Q: The target is a choline kinase N-terminal domain-containing protein from fabids: MSRDYEYASYNPVAYDLANHFCEMVANYHSETPHVLDYSNYPGLEERQRFVRIYLSSAGYQPSDADVDELVDKSEKYTLANHLFWGLWGIISGYVNKIDFDYVEYARQRFQQYWLRKPALLGDKAKMAL

The starting nanobody, numbered sequentially along its chain: QVQLVESGGGLVRPGGSLRLSCAASGSLSSFNVVGWYRQAPGKQRELVARIFRNGYTAYADSVKGRFTISRDNAKNAVYLQMNSLKPEDTAVYYCNAVRASGGITEYWGQGTQVTVSS

Structure prediction before any mutation:
Amino acid sequence: MSRDYEYASYNPVAYDLANHFCEMVANYHSETPHVLDYSNYPGLEERQRFVRIYLSSAGYQPSDADVDELVDKSEKYTLANHLFWGLWGIISGYVNKIDFDYVEYARQRFQQYWLRKPALLGDKAKMAL
Amino acid sequence: QVQLVESGGGLVRPGGSLRLSCAASGSLSSFNVVGWYRQAPGKQRELVARIFRNGYTAYADSVKGRFTISRDNAKNAVYLQMNSLKPEDTAVYYCNAVRASGGITEYWGQGTQVTVSS
């Protein structure tokens, strides 16, 4: 039972934070609500403040190092978040017949995955060699 | 664990109205999307309306203009206002909510019966 939660370096808090930050780019003022505006993605200081408040509200007393570690992990989890919602969009556009452009939504999520991947994974791993 | 509970179903004559409510044991604002599905006897379950976290709403063609999905964060509830009901709207209506949790996790209510009959 509980071993399923240890699988594949899953971290539910970091993933939840990634989802939250990615959702902040949704523009509910837009006439094209499936279009995402990633210029609204929160900056480092804003993400650090949010994470500190989040952990404190959950009863923790986080150090600066604890906050920075979780911010860094949450950024890596944005890659998974983009993939999962992108795939969800493709499937939803195939099976659900409502007036939302799921395919364009998915394309934007996959675009963000490819745009962010080198900075979050590739270049750092390459330099460590 | 999140529970979703529907209410507001019943028997109504054609042309009538009903309002369905979906309440959650946790905050509904934590979900990326909340929606209503329906399943008529002998038919596949179908999505009829969805509200996104950013407030955008989307509808199936068969209900567009007659049904309105809305969210009330103060009451922690999502509603489906169903107007100009037709016998073809007779179904069990299910609340559905989706969020990120180790991937994409989907939650379902138990359903509420809507019957539109003369």

A: All structures and binding outcomes here are computed, not measured.

Q: Does the N54I + T57H + R99V variant improve binding to the target?

A: No, a large predicted regression. In the binder's CDR2, N54 rests on target A26 and Y28, and T57 grazes D99; in CDR3, R99 grazes target W85. The variant has no reliable pose, so no single edit can be blamed.

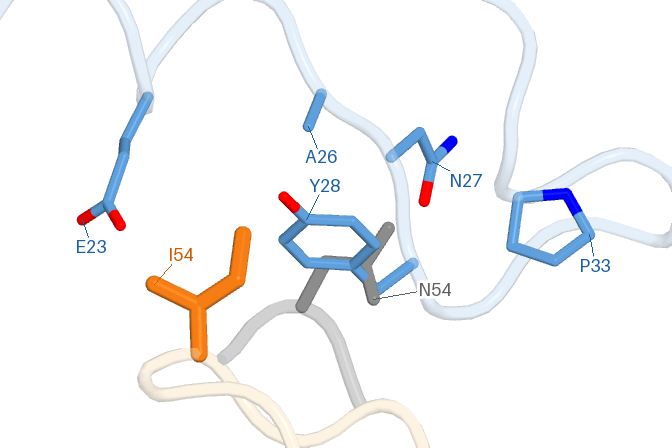
N54I near target A26 and Y28, with the old side chain gray, the new one orange and target residues blue. In every panel, a dashed line is a polar contact in that particular model; the description keeps to bonds found in a majority of the models.

Q: Evaluate A58I + A100G + G102I: better binder, worse binder, or equivalent?

A: A worse binder, as modelled. In CDR2, I58 keeps target I98 but trades D99 for F100. In CDR3, G100 only skims target Y15, N19 and W85, where alanine sits snugly. I102 meets Y15 and Y77 but loses the glycine's backbone hydrogen bond to Y10. The new hydrophobic contacts apparently don't repay the losses.

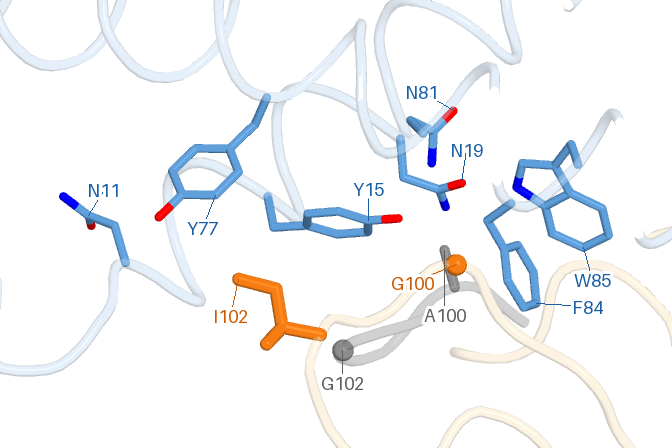
A100G and G102I near target Y15, N19, Y77 and W85.

Q: Quick question: does N32L + Y56M + A100W make it bind better?

A: No, it is predicted to bind far worse, with no dependable pose. Leucine cannot make CDR1 N32's hydrogen bonds to target N19 and E23, nor methionine CDR2 Y56's bond to the D99 backbone. Tryptophan may also crowd position 100. Any of these could contribute.

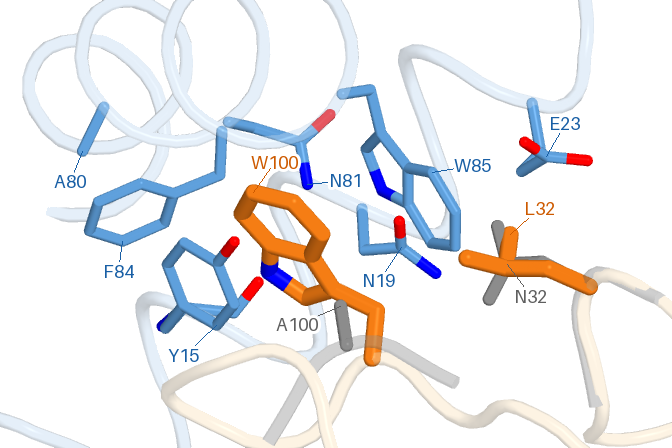
A100W and N32L, laid onto the earlier design's pose, near target N19, E23 and W85.

Q: Any binding benefit from R50E?

A: Yes, a predicted benefit, and this becomes the incumbent. Both side chains at this CDR2 position lie against target I98 and hydrogen-bond to Y102, so local contacts don't explain it. Elsewhere, binder N54 leaves A26 and binder R53 gains a salt bridge to target E23, suggesting the loop settles more favorably.

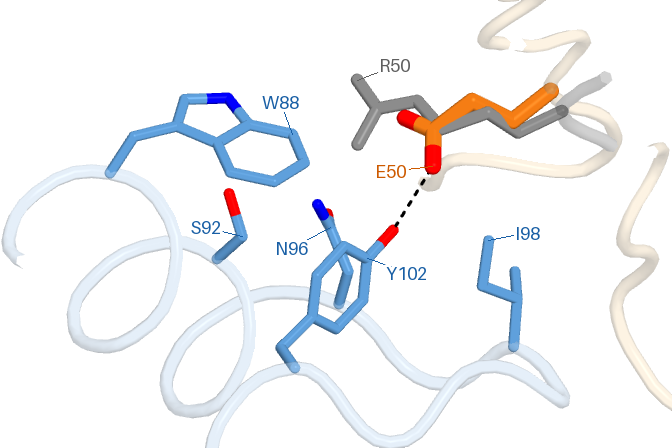
R50E near target I98 and Y102.

Q: Does Y59V represent an improvement?

A: No, a predicted regression. The backbone of CDR2 Y59 hydrogen-bonds to target D99, including a backbone-to-backbone pairing. V59 loses those bonds and only brushes I98 and D99. A side chain can evidently matter even where the backbone makes the contact, perhaps by holding it in place.

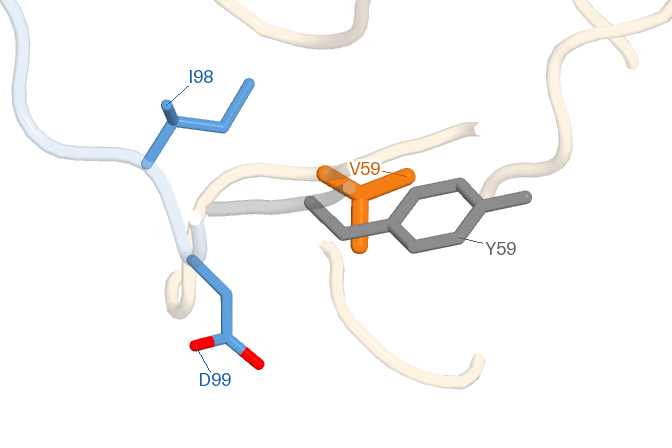
Y59V near target I98 and D99.

Q: How does A58M + Y59L + A100Q compare with the incumbent?

A: It is a much worse binder in the prediction, with no trustworthy pose. Both alanines sit directly against the target, A58 on I98 and D99 and A100 on Y15, N19 and W85, so longer side chains may not fit. Replacing Y59 also risks its bonds to D99.

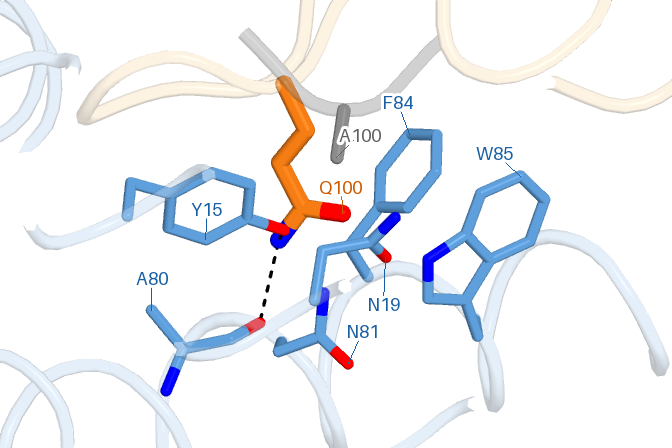
A100Q near target Y15, N19 and W85.

Q: Does N32L alone make it bind better?

A: No, predicted binding falls sharply, and no convincing pose remains. Binder N32 lies on target W85 while hydrogen-bonding to N19 and E23. Leucine is similar in size but nonpolar, so it probably leaves those helical residues without a partner.

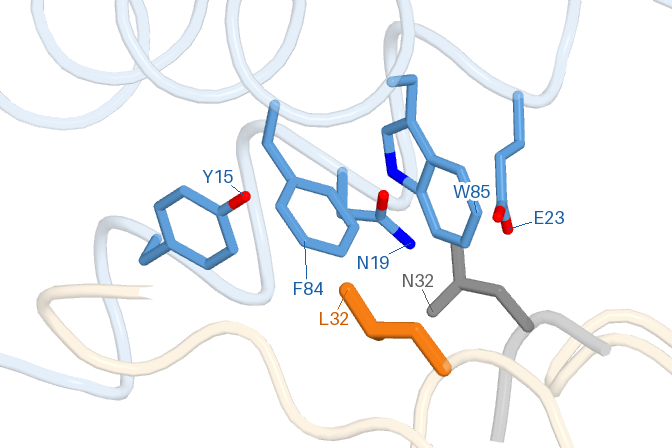
N32L near target N19, E23 and W85.

Q: Any benefit from Y59I?

A: None; it is a large predicted liability. Like valine, isoleucine loses the backbone bonds to target D99 and makes only glancing contact with it and I98. Both branch next to the backbone, which may disturb the pairing. The contacts don't show why isoleucine fares worse.

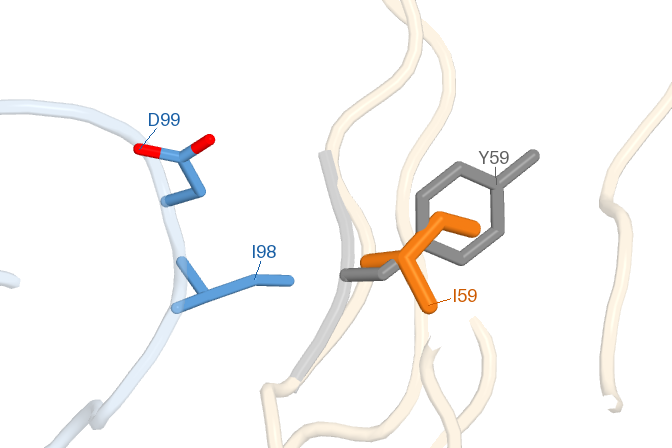
Y59I near target I98 and D99.

Q: Does the N32Q + N54R + S101T variant improve binding?

A: Yes, a predicted improvement, and all three edits join the incumbent. Q32 keeps the hydrogen bond to target N19 and the contact with W85, and now leans on E23 without bonding to it. Position 54 moves from target Y28 to E23, where arginine's charge plausibly suits the acid. In CDR3, S101 grazes Y15, while T101 has no lasting contact. The credit cannot be divided among them.

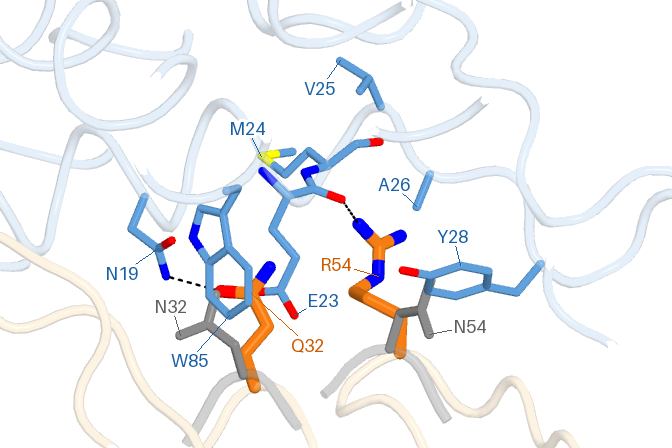
N54R and N32Q near target N19, E23, Y28 and W85.

Q: Evaluate Q32V: better, worse, or equivalent?

A: Worse, by prediction. Valine still meets target W85 but loses the hydrogen bond to N19 and the contact with E23. Together with leucine, this suggests that hydrophobic contact alone is not enough at position 32.

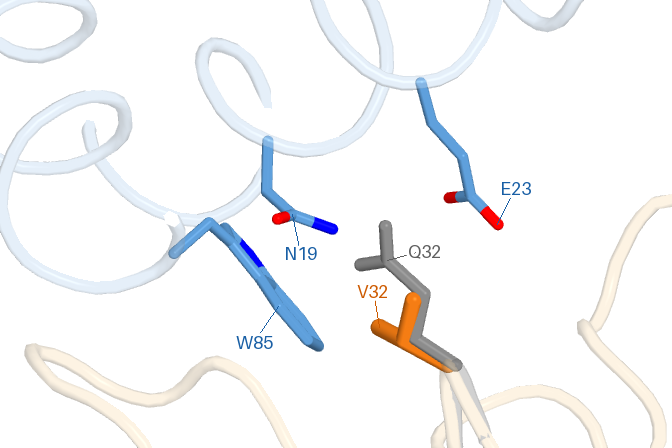
Q32V near target N19, E23 and W85.

Q: Does Q32R + R53N + R54M make it bind better?

A: No, it is expected to bind far worse, and its pose is unresolved. All three original residues touch target E23. The CDR2 edits remove the charges beside it, including R53's salt bridge, while arginine may be too long to replace Q32 at N19. Their separate effects are unknown.

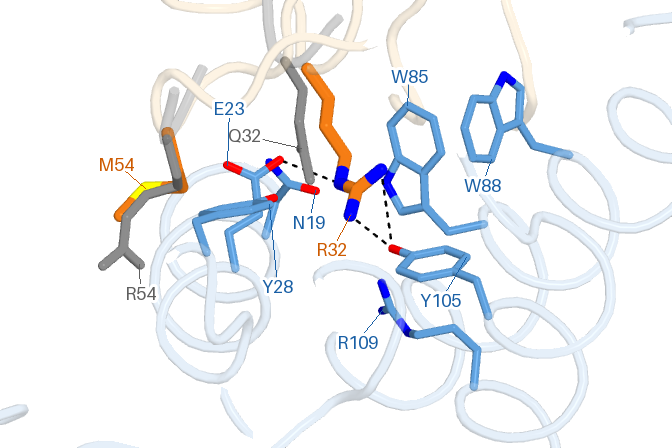
Q32R and R54M near target N19, E23, Y28 and W85.

Q: Any binding benefit from I104V?

A: No predicted benefit and no harm, so the incumbent stays. CDR3 I104 nestles against target F84, W85 and W88, whereas the shorter valine holds no steady contact. Binder V98, A100 and T105 pick up F84, which may compensate, though A100 loses N19.

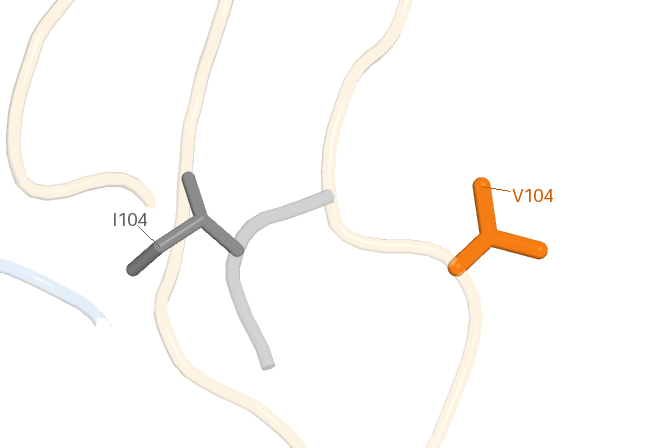
I104V, with the old binder laid onto the new pose and no target residue close enough to be drawn.

Q: Is A58S an improvement?

A: No, a large predicted regression, with no reliable pose. The methyl of binder A58 sits against target I98 and D99. Serine adds just a hydroxyl, but burying it without a partner could be costly, particularly next to binder Y59's backbone bonds.

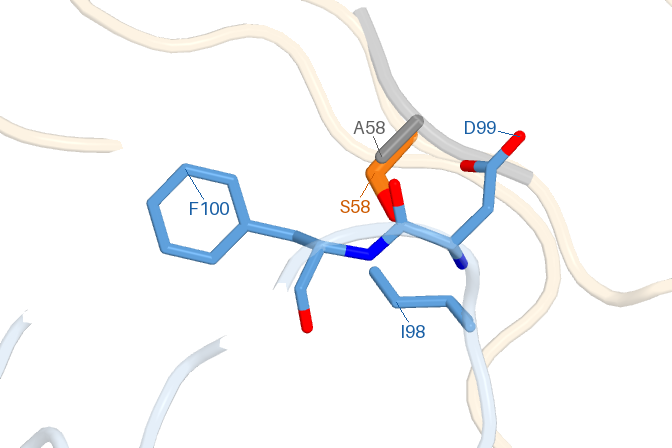
A58S, laid onto the earlier design's pose, near target I98, D99 and F100.

Q: Evaluate E50R + R53L + A100V against the incumbent.

A: A far worse binder, as computed, and it cannot be placed with confidence. E50R undoes the earlier gain beside target I98 and Y102, R53L removes the salt bridge to E23, and A100V adds bulk against N19 and W85. Each is a plausible cause.

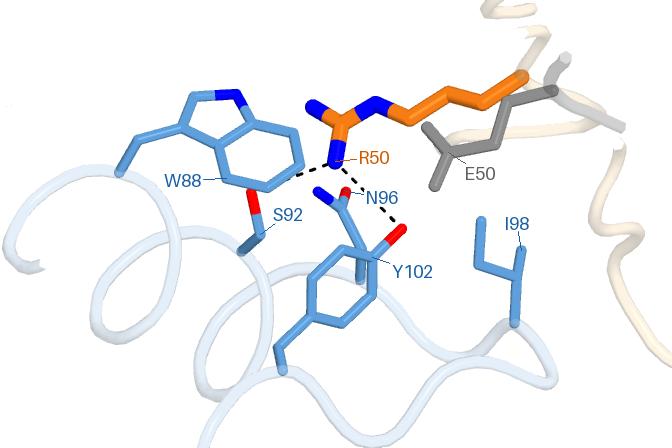
E50R near target I98 and Y102.

Q: Does A100L make it bind better?

A: No, predicted binding is much worse, without a credible pose. Binder A100 tucks against the helical target residues N19 and W85. Since this edit comes alone, it is the clearest hint that the space there is too tight for a large side chain.

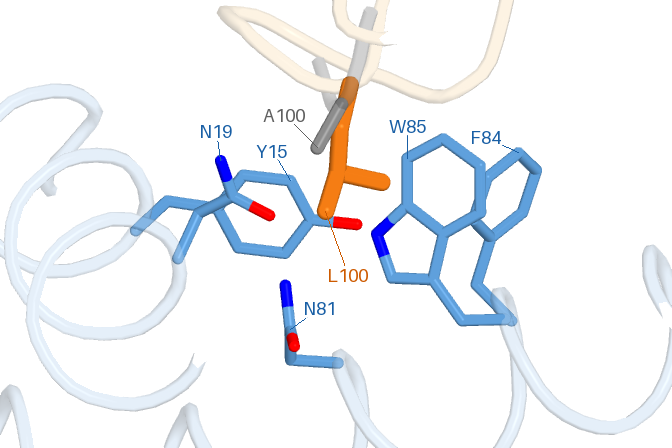
A100L near target Y15, N19, F84 and W85.

Q: Any benefit from Y56F?

A: No predicted benefit or harm, and the incumbent keeps tyrosine. Phenylalanine stays on target P33 but gives up contact with F100 and the hydrogen bond to the D99 backbone. The hydroxyl seems dispensable while the ring remains.

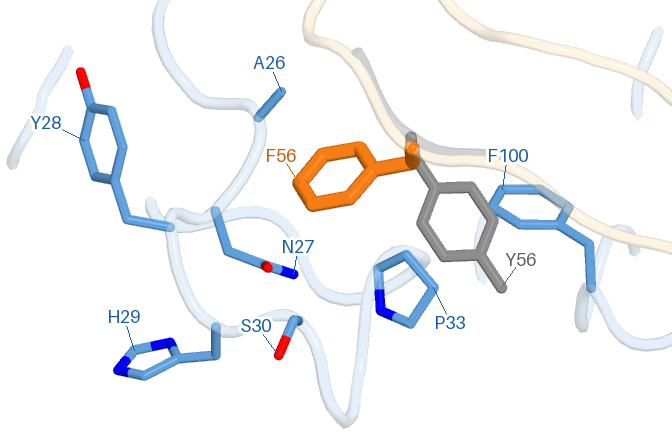
Y56F near target Y28, P33 and F100.

Q: Does R54D represent an improvement?

A: No, a large predicted regression. Aspartate leaves target E23 and hydrogen-bonds to the loop at Y28 and H29. Meanwhile binder Q32 loses its bond to N19, V33 loses W85 and F52 loses W88. Repulsion from E23 may shift the binder, so new local bonds come at the expense of the wider interface.

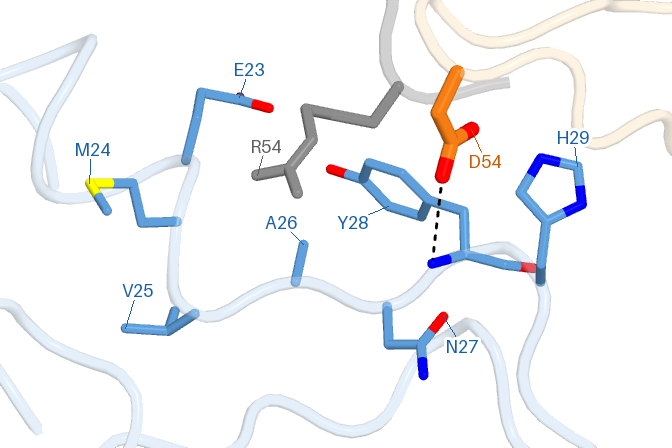
R54D near target E23, Y28 and H29.

Q: Which design is best overall?

A: The incumbent, with N32Q + R50E + N54R + S101T. It is predicted to bind far better than the starting nanobody, with moderate confidence in its modelled interface.

Its sequence is: QVQLVESGGGLVRPGGSLRLSCAASGSLSSFQVVGWYRQAPGKQRELVAEIFRRGYTAYADSVKGRFTISRDNAKNAVYLQMNSLKPEDTAVYYCNAVRATGGITEYWGQGTQVTVSS

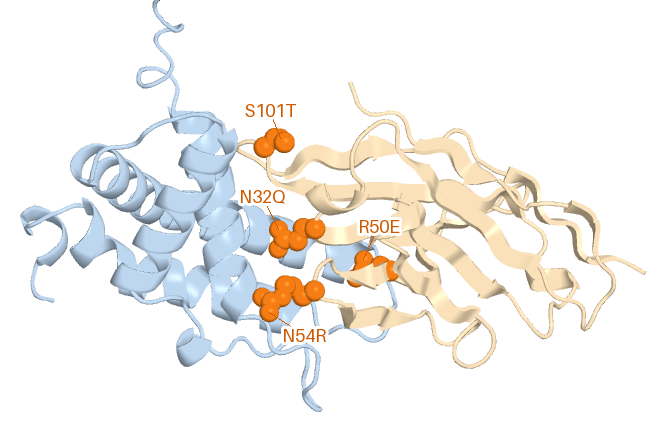
The whole final complex, with the target pale blue, the binder pale orange and side chains that differ from the start as orange spheres.

Q: What does this target want from a binder?

A: Along the target's helices, the predictions favor an amide at binder position 32 to hydrogen-bond with N19, and positive charge facing E23, supplied by R53 and R54, though neither arginine's gain is isolated. Glutamate is preferred to arginine at 50, beside target Y102. Binder V33, F52, V98, A100 and I104 cover the aromatic patch of F84, W85 and W88, with alanine the best residue tried at 100.

At the target's loop around I98 and D99, they favor alanine at binder 58 and tyrosine at 59, which preserves the backbone pairing. Framework L47 and K64 also meet this loop, K64 through a salt bridge, but neither is varied. Position 56 accepts tyrosine or phenylalanine against target P33, and 104 tolerates valine.

The predictions disfavor leucine or valine at 32, aspartate at 54, serine at 58, valine or isoleucine at 59, and added bulk at 100.